# Recognizing a helical face of *Sulfuricurvum* cytochrome c

A tyrosine, able both to pack and to hydrogen-bond, sits beside a leucine and a methionine on a helical face of cytochrome c from *Sulfuricurvum*. Charged residues surround this patch, which an antibody Fv approaches. All structures and binding effects here are computed, and none is measured.

Target: MKKALASLALGVFLAGSLNAAEKADPRLELMKEMRTMMDAMEQIQRGGLYSSGDEMKQGVKKLQGTLKSLESEDVKAILPKDQVYAYKFAQKTAHMLRLYSDDLIASVEAGRMDNALDDYTQLLKQCMSCHIRIRNW

Starting Fv: VH: QVQLQQPGAELVKPGASVKLSCKASGYTFDGITIHWVKQRPGRGLEWIGRIILADGHTKYNEKFKSKATLTVDKPSSTAYMQLSSLTSEDSAVYYCARLDYIDGYYRLYWGQGTTVTVSS VL: QAVVTQESALTTSPGETVTLTCRSSTGAVTTDHYPNWVQEKPDHLFTGLIGGTSKRLPGVPARFSGSLIGNKAALTITGAQTEDEAIYFCALLYYNALVFGGGTKLTVL

Backbone model:
Amino acid sequence: MKKALASLALGVFLAGSLNAAEKADPRLELMKEMRTMMDAMEQIQRGGLYSSGDEMKQGVKKLQGTLKSLESEDVKAILPKDQVYAYKFAQKTAHMLRLYSDDLIASVEAGRMDNALDDYTQLLKQCMSCHIRIRNW
Amino acid sequence: QVQLQQPGAELVKPGASVKLSCKASGYTFDGITIHWVKQRPGRGLEWIGRIILADGHTKYNEKFKSKATLTVDKPSSTAYMQLSSLTSEDSAVYYCARLDYIDGYYRLYWGQGTTVTVSS
Amino acid sequence: QAVVTQESALTTSPGETVTLTCRSSTGAVTTDHYPNWVQEKPDHLFTGLIGGTSKRLPGVPARFSGSLIGNKAALTITGAQTEDEAIYFCALLYYNALVFGGGTKLTVL
């Protein structure tokens, strides 16, 4: 939006900043998703520590909102190199995050906070496992 | 295609245990869960529990928590359910079902069921 | 615990359109319950038909369709055939737990 106006004024509209804005950098999209996932994990933890099941569930919903891009073949656009193994591993990790986050909601709704702690621990393990594997590329 | 192979029948005595197998083929490892379901005439279908094939993590229906134990042998892609302390109430058809999450949708693929008969 | 309710029996005729429904005691059935429909034929032969509300599994005839109607999941058979005589179960997913309806016996006369 911002750059479309500048492009109109200078005749660079067709080649300039509008084209750059339409092709978002995959690395920037990954960083955005990772920041949102971090915020979600912090919200779940904060909810647990403050005895707020509603806050925990809100954090889970936020986390689940970030999983769609990692669960599709479009995940190749947001991963570093090794496309064959990296994207398959990311897809598996995203699906495991969905499974355990659904378990976490069920645990919270059943009033079983010890189970919710176990579920959160599994979420964190999935996050760390993926970071360890991807960062050694 | 996805296929789940179960033995057709098991005849067992009261008080004994039985271990039912469910061998999966034609699947990926992406978040696959194996669910176990009990069917008795007039009682409909009852969910027993599920196991995550990738890491063996389980969840049970509380009704079955002391009756059923779910395990997996990942190299052979085989899930197992052990039923303990068998009584006539355990006579039923037991299904395994694979729950796939593909393109944002959960879909169930069923085994052919194992008929367990607990002799009186 | 959620209770999932289906018609106990329905009768239709070849060529007719019939709709089976699936209701939840917890409220409206939504896409987040991922309604699944399963056909049981004699000798406990289970065949998945529909997953995720409306997606036909491979090999399932096009006359089977799934939807949400009102607060219920629905399985519609458009142009029922005699081989469609079977018991149909719906399954709803509640955070990795499955809850089944009691099954609808469909008779095709």
């Amino acid at each position: 939006m911002k750059k479309a106006l500048a492009s109109l004024a200078l005749g660079v509209f067709l080649a300039g900043s509008l084209n750059a804005a339409e092709k978002a950098d995959p690395r920037l999209e990954l960083m955005k998703e990772m920041r949102t996932m971090m915020d979600a994990m912090e919200q779940i933890q904060r909810g647990g520590l403050y005895s707020s099941g509603d806050e925990m569930k809100q954090g889970v919903k936020k986390l689940q909102g970030t999983l769609k891009s990692l669960e599709s073949e479009d995940v190749k656009a947001i991963l570093p190199k090794d496309q064959v193994y990296a994207y398959k591993f990311a897809q598996k990790t995203a699906h495991m995050l969905r499974l355990y986050s659904d378990d976490l909601i069920a645990s919270v709704e059943a009033g079983r906070m010890d189970n919710a702690l176990d579920d959160y621990t599994q979420l964190l393990k999935q996050c760390m496992s993926c970071h360890i594997r991807i960062r050694n590329w | 295609q996805v296929q789940l192979q179960q033995p057709g029948a098991e005849l067992v005595k009261p008080g004994a245990s039985v271990k039912l197998s469910c061998k999966a083929s034609g699947y990926t490892f992406d978040g696959i869960t194996i669910h176990w379901v009990k069917q008795r005439p007039g009682r409909g279908l009852e969910w027993i529990g599920r196991i995550i094939l990738a890491d063996g993590h389980t969840k049970y229906n509380e009704k079955f928590k002391s009756k059923a134990t779910l395990t997996v042998d990942k190299p052979s892609s085989t899930a197992y359910m052990q039923l303990s302390s068998l009584t006539s109430e355990d006579s039923a058809v037991y299904y395994c079902a694979r729950l796939d999450y593909i393109d944002g949708y959960y879909r169930l693929y069923w085994g052919q069921g194992t008929t367990v008969t607990v002799s009186s | 615990q959620a209770v999932v309710t289906q018609e106990s029996a329905l009768t239709t005729s070849p060529g007719e359109t019939v709709t089976l429904t699936c209701r939840s005691s917890t409220g409206a059935v939504t896409t987040d319950h991922y309604p699944n429909w399963v056909q049981e034929k004699p000798d406990h032969l289970f065949t998945g038909l529909i997953g995720g509300t409306s997606k036909r599994l491979p090999g399932v005839p096009a006359r089977f369709s799934g939807s949400l109607i009102g607060n219920k999941a629905a399985l519609t058979i458009t142009g029922a055939q005699t081989e469609d005589e079977a018991i149909y179960f719906c399954a709803l997913l509640y955070y990795n737990a499955l809850v089944f309806g009691g099954g609808t016996k469909l008779t095709v006369l």

HC and LC mark the antibody's heavy and light chains, each numbered sequentially; residues without either label belong to the target. At each step a script makes swaps in the parent, the best design so far.

## Step 1: HC G31M + Y101F

HC Gly31, in CDR-H1, hydrogen-bonds to His95 through its backbone. HC Tyr101, in CDR-H3, lies against Glu71, His95 and Arg98, hydrogen-bonding to the arginine. Predicted binding by the variant trails the parent's, so the parent stays. No reliable pose emerges to show which swap is responsible.

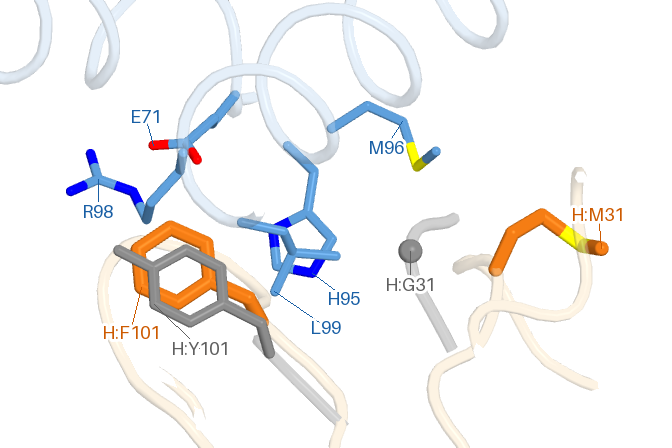
HC G31M and Y101F near target Glu71, His95 and Arg98, with old side chains gray, new ones orange and target residues blue. Throughout, dashed lines are the polar contacts of just the one model drawn; the text goes by what most predictions agree on, which may be fewer bonds.

## Step 2: HC H57Y + Y101F

HC His57, in CDR-H2, rests on Tyr100, while HC Tyr101 meets Glu71, His95 and Arg98. The pair probably improves binding greatly in the model, and becomes the parent.

HC Tyr57 keeps Tyr100, reaches Asp118 and Gln122, and hydrogen-bonds to both the side chain and backbone of Asp119. HC Phe101 retains only His95. Tyrosine's longer reach at HC 57 is a plausible cause, though this step does not separate the swaps.

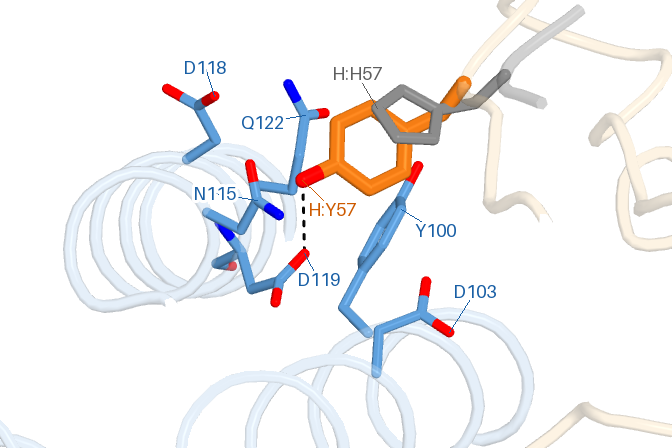
HC H57Y with target Tyr100, Asp118, Asp119 and Gln122.

## Step 3: HC G31D + LC Y95P

HC Gly31 makes its backbone bond to His95; LC Tyr95, in CDR-L3, covers Asp102, Ile105 and Ala106. The swaps are predicted to weaken binding sharply and are dropped. The complex cannot be placed with confidence, but proline removes an aromatic surface and both swaps restrict their loops, so either could contribute.

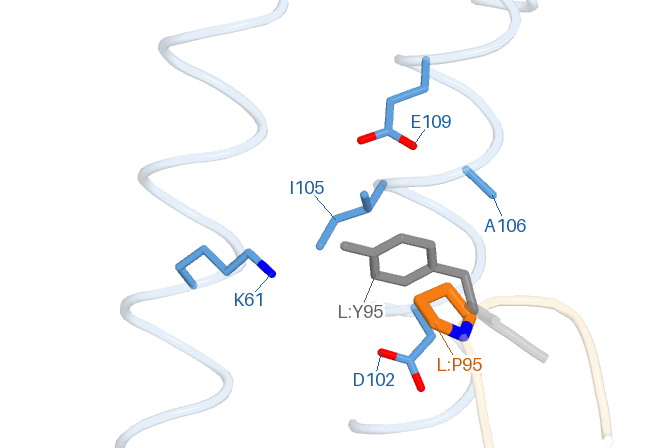
LC Y95P with target Asp102, Ile105 and Ala106.

## Step 4: HC T33N + Y57I

HC Thr33, in CDR-H1, touches Leu99, and HC Tyr57 spans Tyr100, Asp118, Asp119 and Gln122. The prediction is much reduced binding, and the parent stands. Without a dependable pose, only chemistry offers reasons: isoleucine has no hydroxyl for Asp119, and asparagine is a more polar neighbor for leucine.

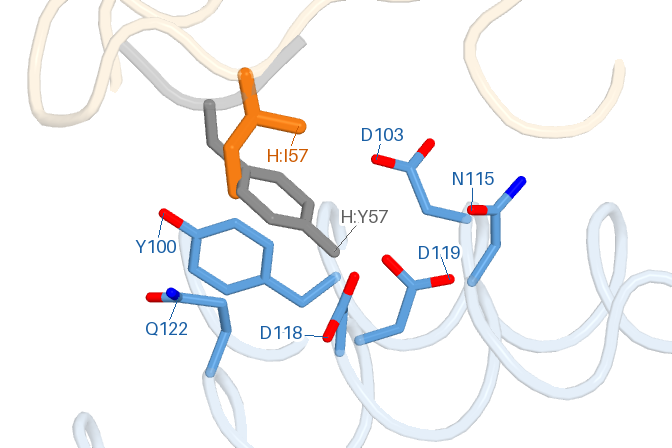
HC Y57I with target Tyr100, Asp119 and Gln122.

## Step 5: HC F29L + F101Y

HC Phe29, in CDR-H1, has no lasting target contact; HC Phe101 leans on His95. Incorporating these swaps is expected to leave affinity about the same, so neither is kept.

HC Leu29 also stays clear of the target, and the restored tyrosine touches only His95, without its former bond to Arg98. The hydroxyl at HC 101 seems dispensable, which points to HC Tyr57 as the source of step 2's gain.

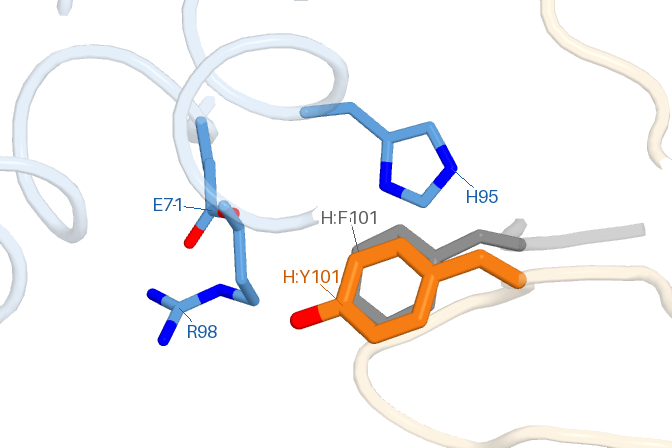
HC F101Y with target Glu71, His95 and Arg98.

## Step 6: HC F29D + K59Y

HC Phe29 lies away from the interface. HC Lys59, in CDR-H2, now touches Asp103, hydrogen-bonds to Ser107 and forms a salt bridge with Asp119. The variant's computed binding surpasses the parent's, and both swaps go forward.

HC Tyr59 lies across Asp103 and Ala106, while HC Asp29 makes no steady contact. Elsewhere, HC Phe101 regains Glu71, and LC Asn96 loses a bond to the Leu99 backbone. A broad ring may suit this surface better than a flexible lysine, but an indirect effect of HC Asp29 remains possible.

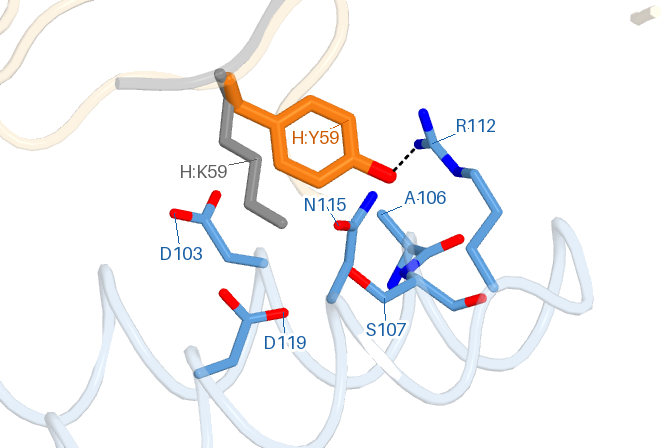
HC K59Y with target Asp103, Ala106, Ser107 and Asp119.

## Step 7: HC Y57H + LC N96R

HC Tyr57 engages Tyr100, Asp119 and Gln122; LC Asn96, in CDR-L3, hydrogen-bonds to Asp103. Together the swaps probably impair binding severely, by prediction, and are discarded. No trustworthy pose results. Histidine may fall short of Asp119, and arginine, though opposite in charge to Asp103, may be too long for asparagine's place.

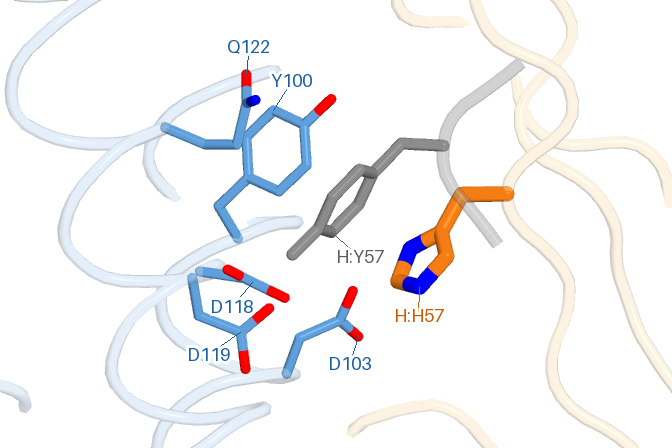
HC Y57H with target Tyr100, Asp103, Asp119 and Gln122.

## Step 8: HC I52P + Y57S

HC Ile52, in CDR-H2, nestles against Met96, Leu99 and Tyr100, and HC Tyr57 links Tyr100 with Asp119 and Gln122. Calculation predicts far weaker binding, leaving the parent in place. The variant's placement is uncertain. Proline could distort the loop, and serine carries its hydroxyl on a much shorter arm than tyrosine.

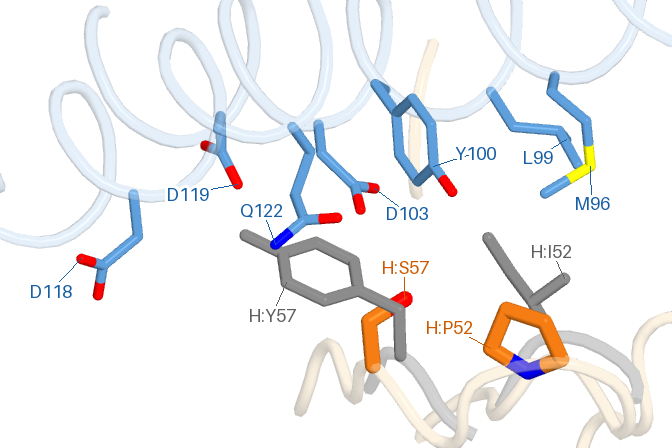
HC I52P and Y57S, overlaid on the parent's pose, with target Met96, Leu99, Tyr100 and Asp119.

## Step 9: HC Y57H

This swap alone replaces the tyrosine that contacts Tyr100, Asp119 and Gln122. The predicted effect is reduced binding, so tyrosine stays.

HC His57 touches only Tyr100, suggesting that the reach to Asp119 and Gln122 is what tyrosine adds. The loss is smaller than in step 7, so LC N96R probably carries a cost of its own there.

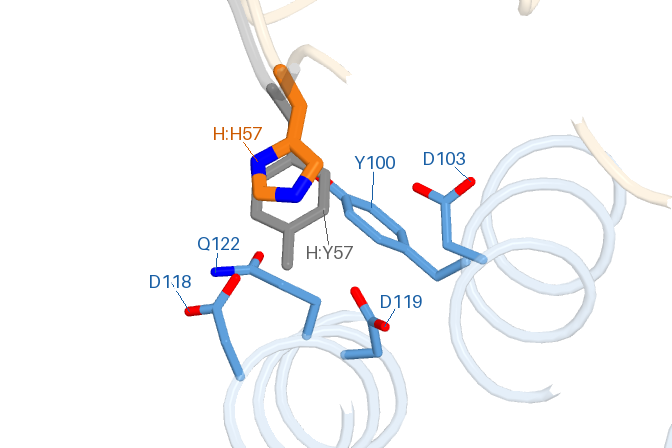
HC Y57H with target Tyr100, Asp118, Asp119 and Gln122.

## Step 10: LC Y95N

LC Tyr95 now lies along Asp102, Ile105 and Glu109. Incorporating asparagine is expected to lower affinity steeply, and the swap is rejected. No convincing pose is found, but a small amide presumably cannot cover Ile105 and its neighbors as a ring does. Losing that ring could also account for step 3.

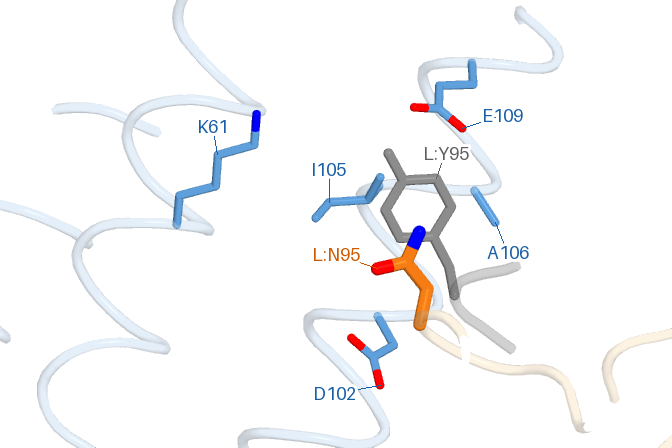
LC Y95N with target Asp102, Ile105 and Glu109.

## Step 11: HC I32S

HC Ile32, in CDR-H1, makes no persistent contact with the target. Modelled binding by the serine variant exceeds the parent's, and it becomes the new parent.

Serine does not engage the target either; the only addition is distant, LC Asn96 against Asp102. The contacts do not explain the gain, which might reflect a change in loop shape.

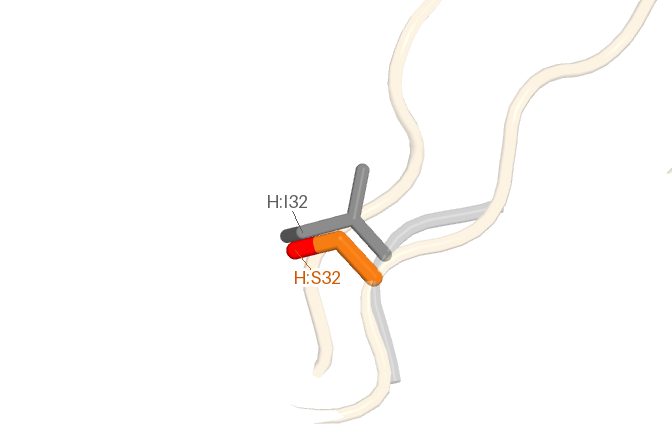
HC I32S, with no target residue near enough to be drawn.

## Step 12: HC I52L

HC Ile52 fills the patch formed by Met96, Leu99 and Tyr100. Leucine probably impairs binding, according to the model, and isoleucine is retained.

HC Leu52 meets the same residues, and HC Arg50 additionally touches Leu99. The contacts therefore give no reason for the loss; isoleucine's branching close to the backbone may simply fit better.

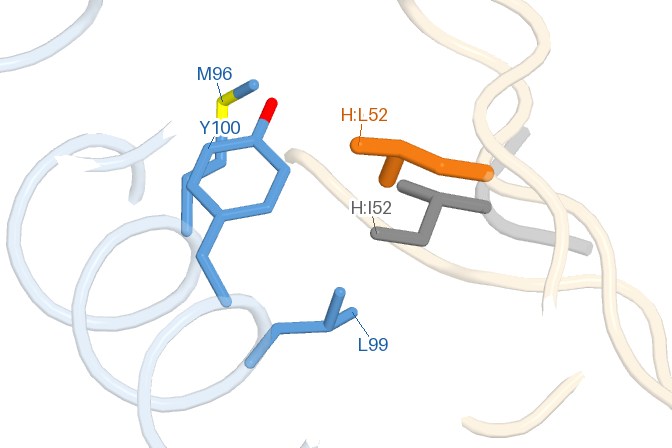
HC I52L with target Met96, Leu99 and Tyr100.

## Step 13: HC Y106W

HC Tyr106, in CDR-H3, sits against His95. Tryptophan is predicted to leave binding essentially unchanged and is not adopted.

The larger ring still meets only His95. The backbone bond to that histidine shifts from HC Gly31 to HC Asp30, and HC Phe101 loses Glu71 and Arg98. Either ring apparently serves here.

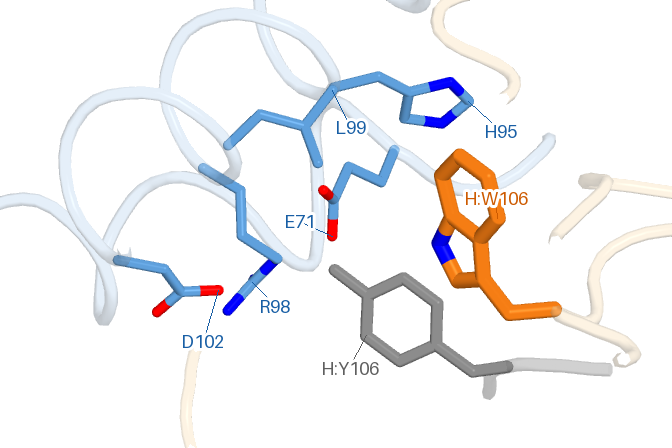
HC Y106W with target Glu71, His95 and Arg98.

## Step 14: HC G31M + LC Y34N

HC Gly31 bonds to His95 through its backbone, and LC Tyr34, in CDR-L1, grazes Arg98. The prediction is weaker binding, and the parent remains.

HC Met31 rests on Lys92 and His95 without the backbone bond, and LC Asn34 has no steady contact. HC Asp30 gains a salt bridge to Lys92, while LC Asn96 loses Asp102. All variants replacing HC Gly31 fare worse, hinting that glycine suits the loop, although it is never changed alone.

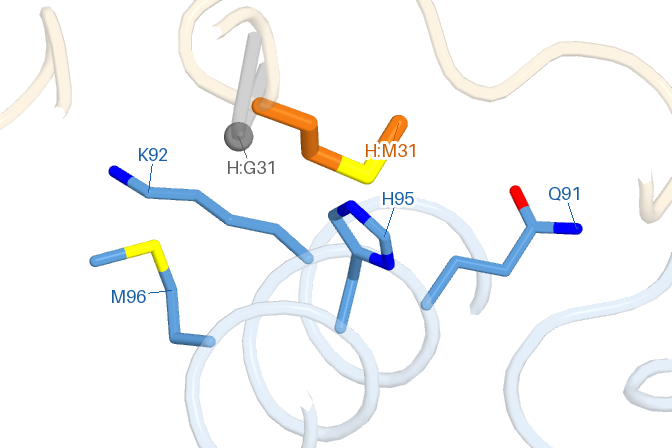
HC G31M with target Lys92, His95 and Met96.

## The resulting design

The best design comes from step 11 and carries HC F29D + I32S + H57Y + K59Y + Y101F, with LC unchanged. Its predicted binding is far better than the starting Fv's, and its modelled interface is moderately confident.

Final Fv: VH: QVQLQQPGAELVKPGASVKLSCKASGYTDDGSTIHWVKQRPGRGLEWIGRIILADGYTYYNEKFKSKATLTVDKPSSTAYMQLSSLTSEDSAVYYCARLDFIDGYYRLYWGQGTTVTVSS VL: QAVVTQESALTTSPGETVTLTCRSSTGAVTTDHYPNWVQEKPDHLFTGLIGGTSKRLPGVPARFSGSLIGNKAALTITGAQTEDEAIYFCALLYYNALVFGGGTKLTVL

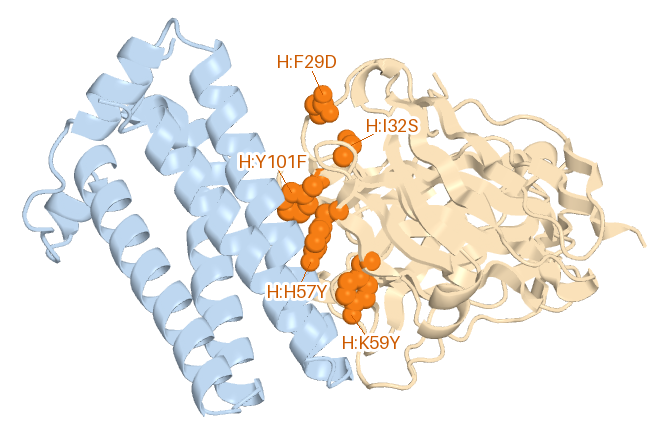
The final complex, with target pale blue, binder pale orange and side chains that differ from the start as orange spheres.

## What the target asks of a binder

The predictions favor a hydrophobic center bordered by aromatic rings. Met96, Leu99 and Tyr100 take isoleucine at HC 52, with HC Thr33 beside Leu99 and HC Asp55 hydrogen-bonding to Tyr100. The clearest preferences are for tyrosine at HC 57, reaching from Tyr100 to Asp119, and at LC 95, covering Asp102 and Ile105.

Asp103 pairs with HC Arg50 and LC Asn96 and accepts HC Tyr59, whose benefit is seen only together with HC Asp29. His95 accommodates phenylalanine or tyrosine at HC 101 and tyrosine or tryptophan at HC 106. Away from the interface, serine is favored over isoleucine at HC 32.

The predictions argue against smaller side chains at HC 57 or LC 95, and against even leucine at HC 52. More tentatively, they discourage arginine at LC 96 and replacing HC Gly31.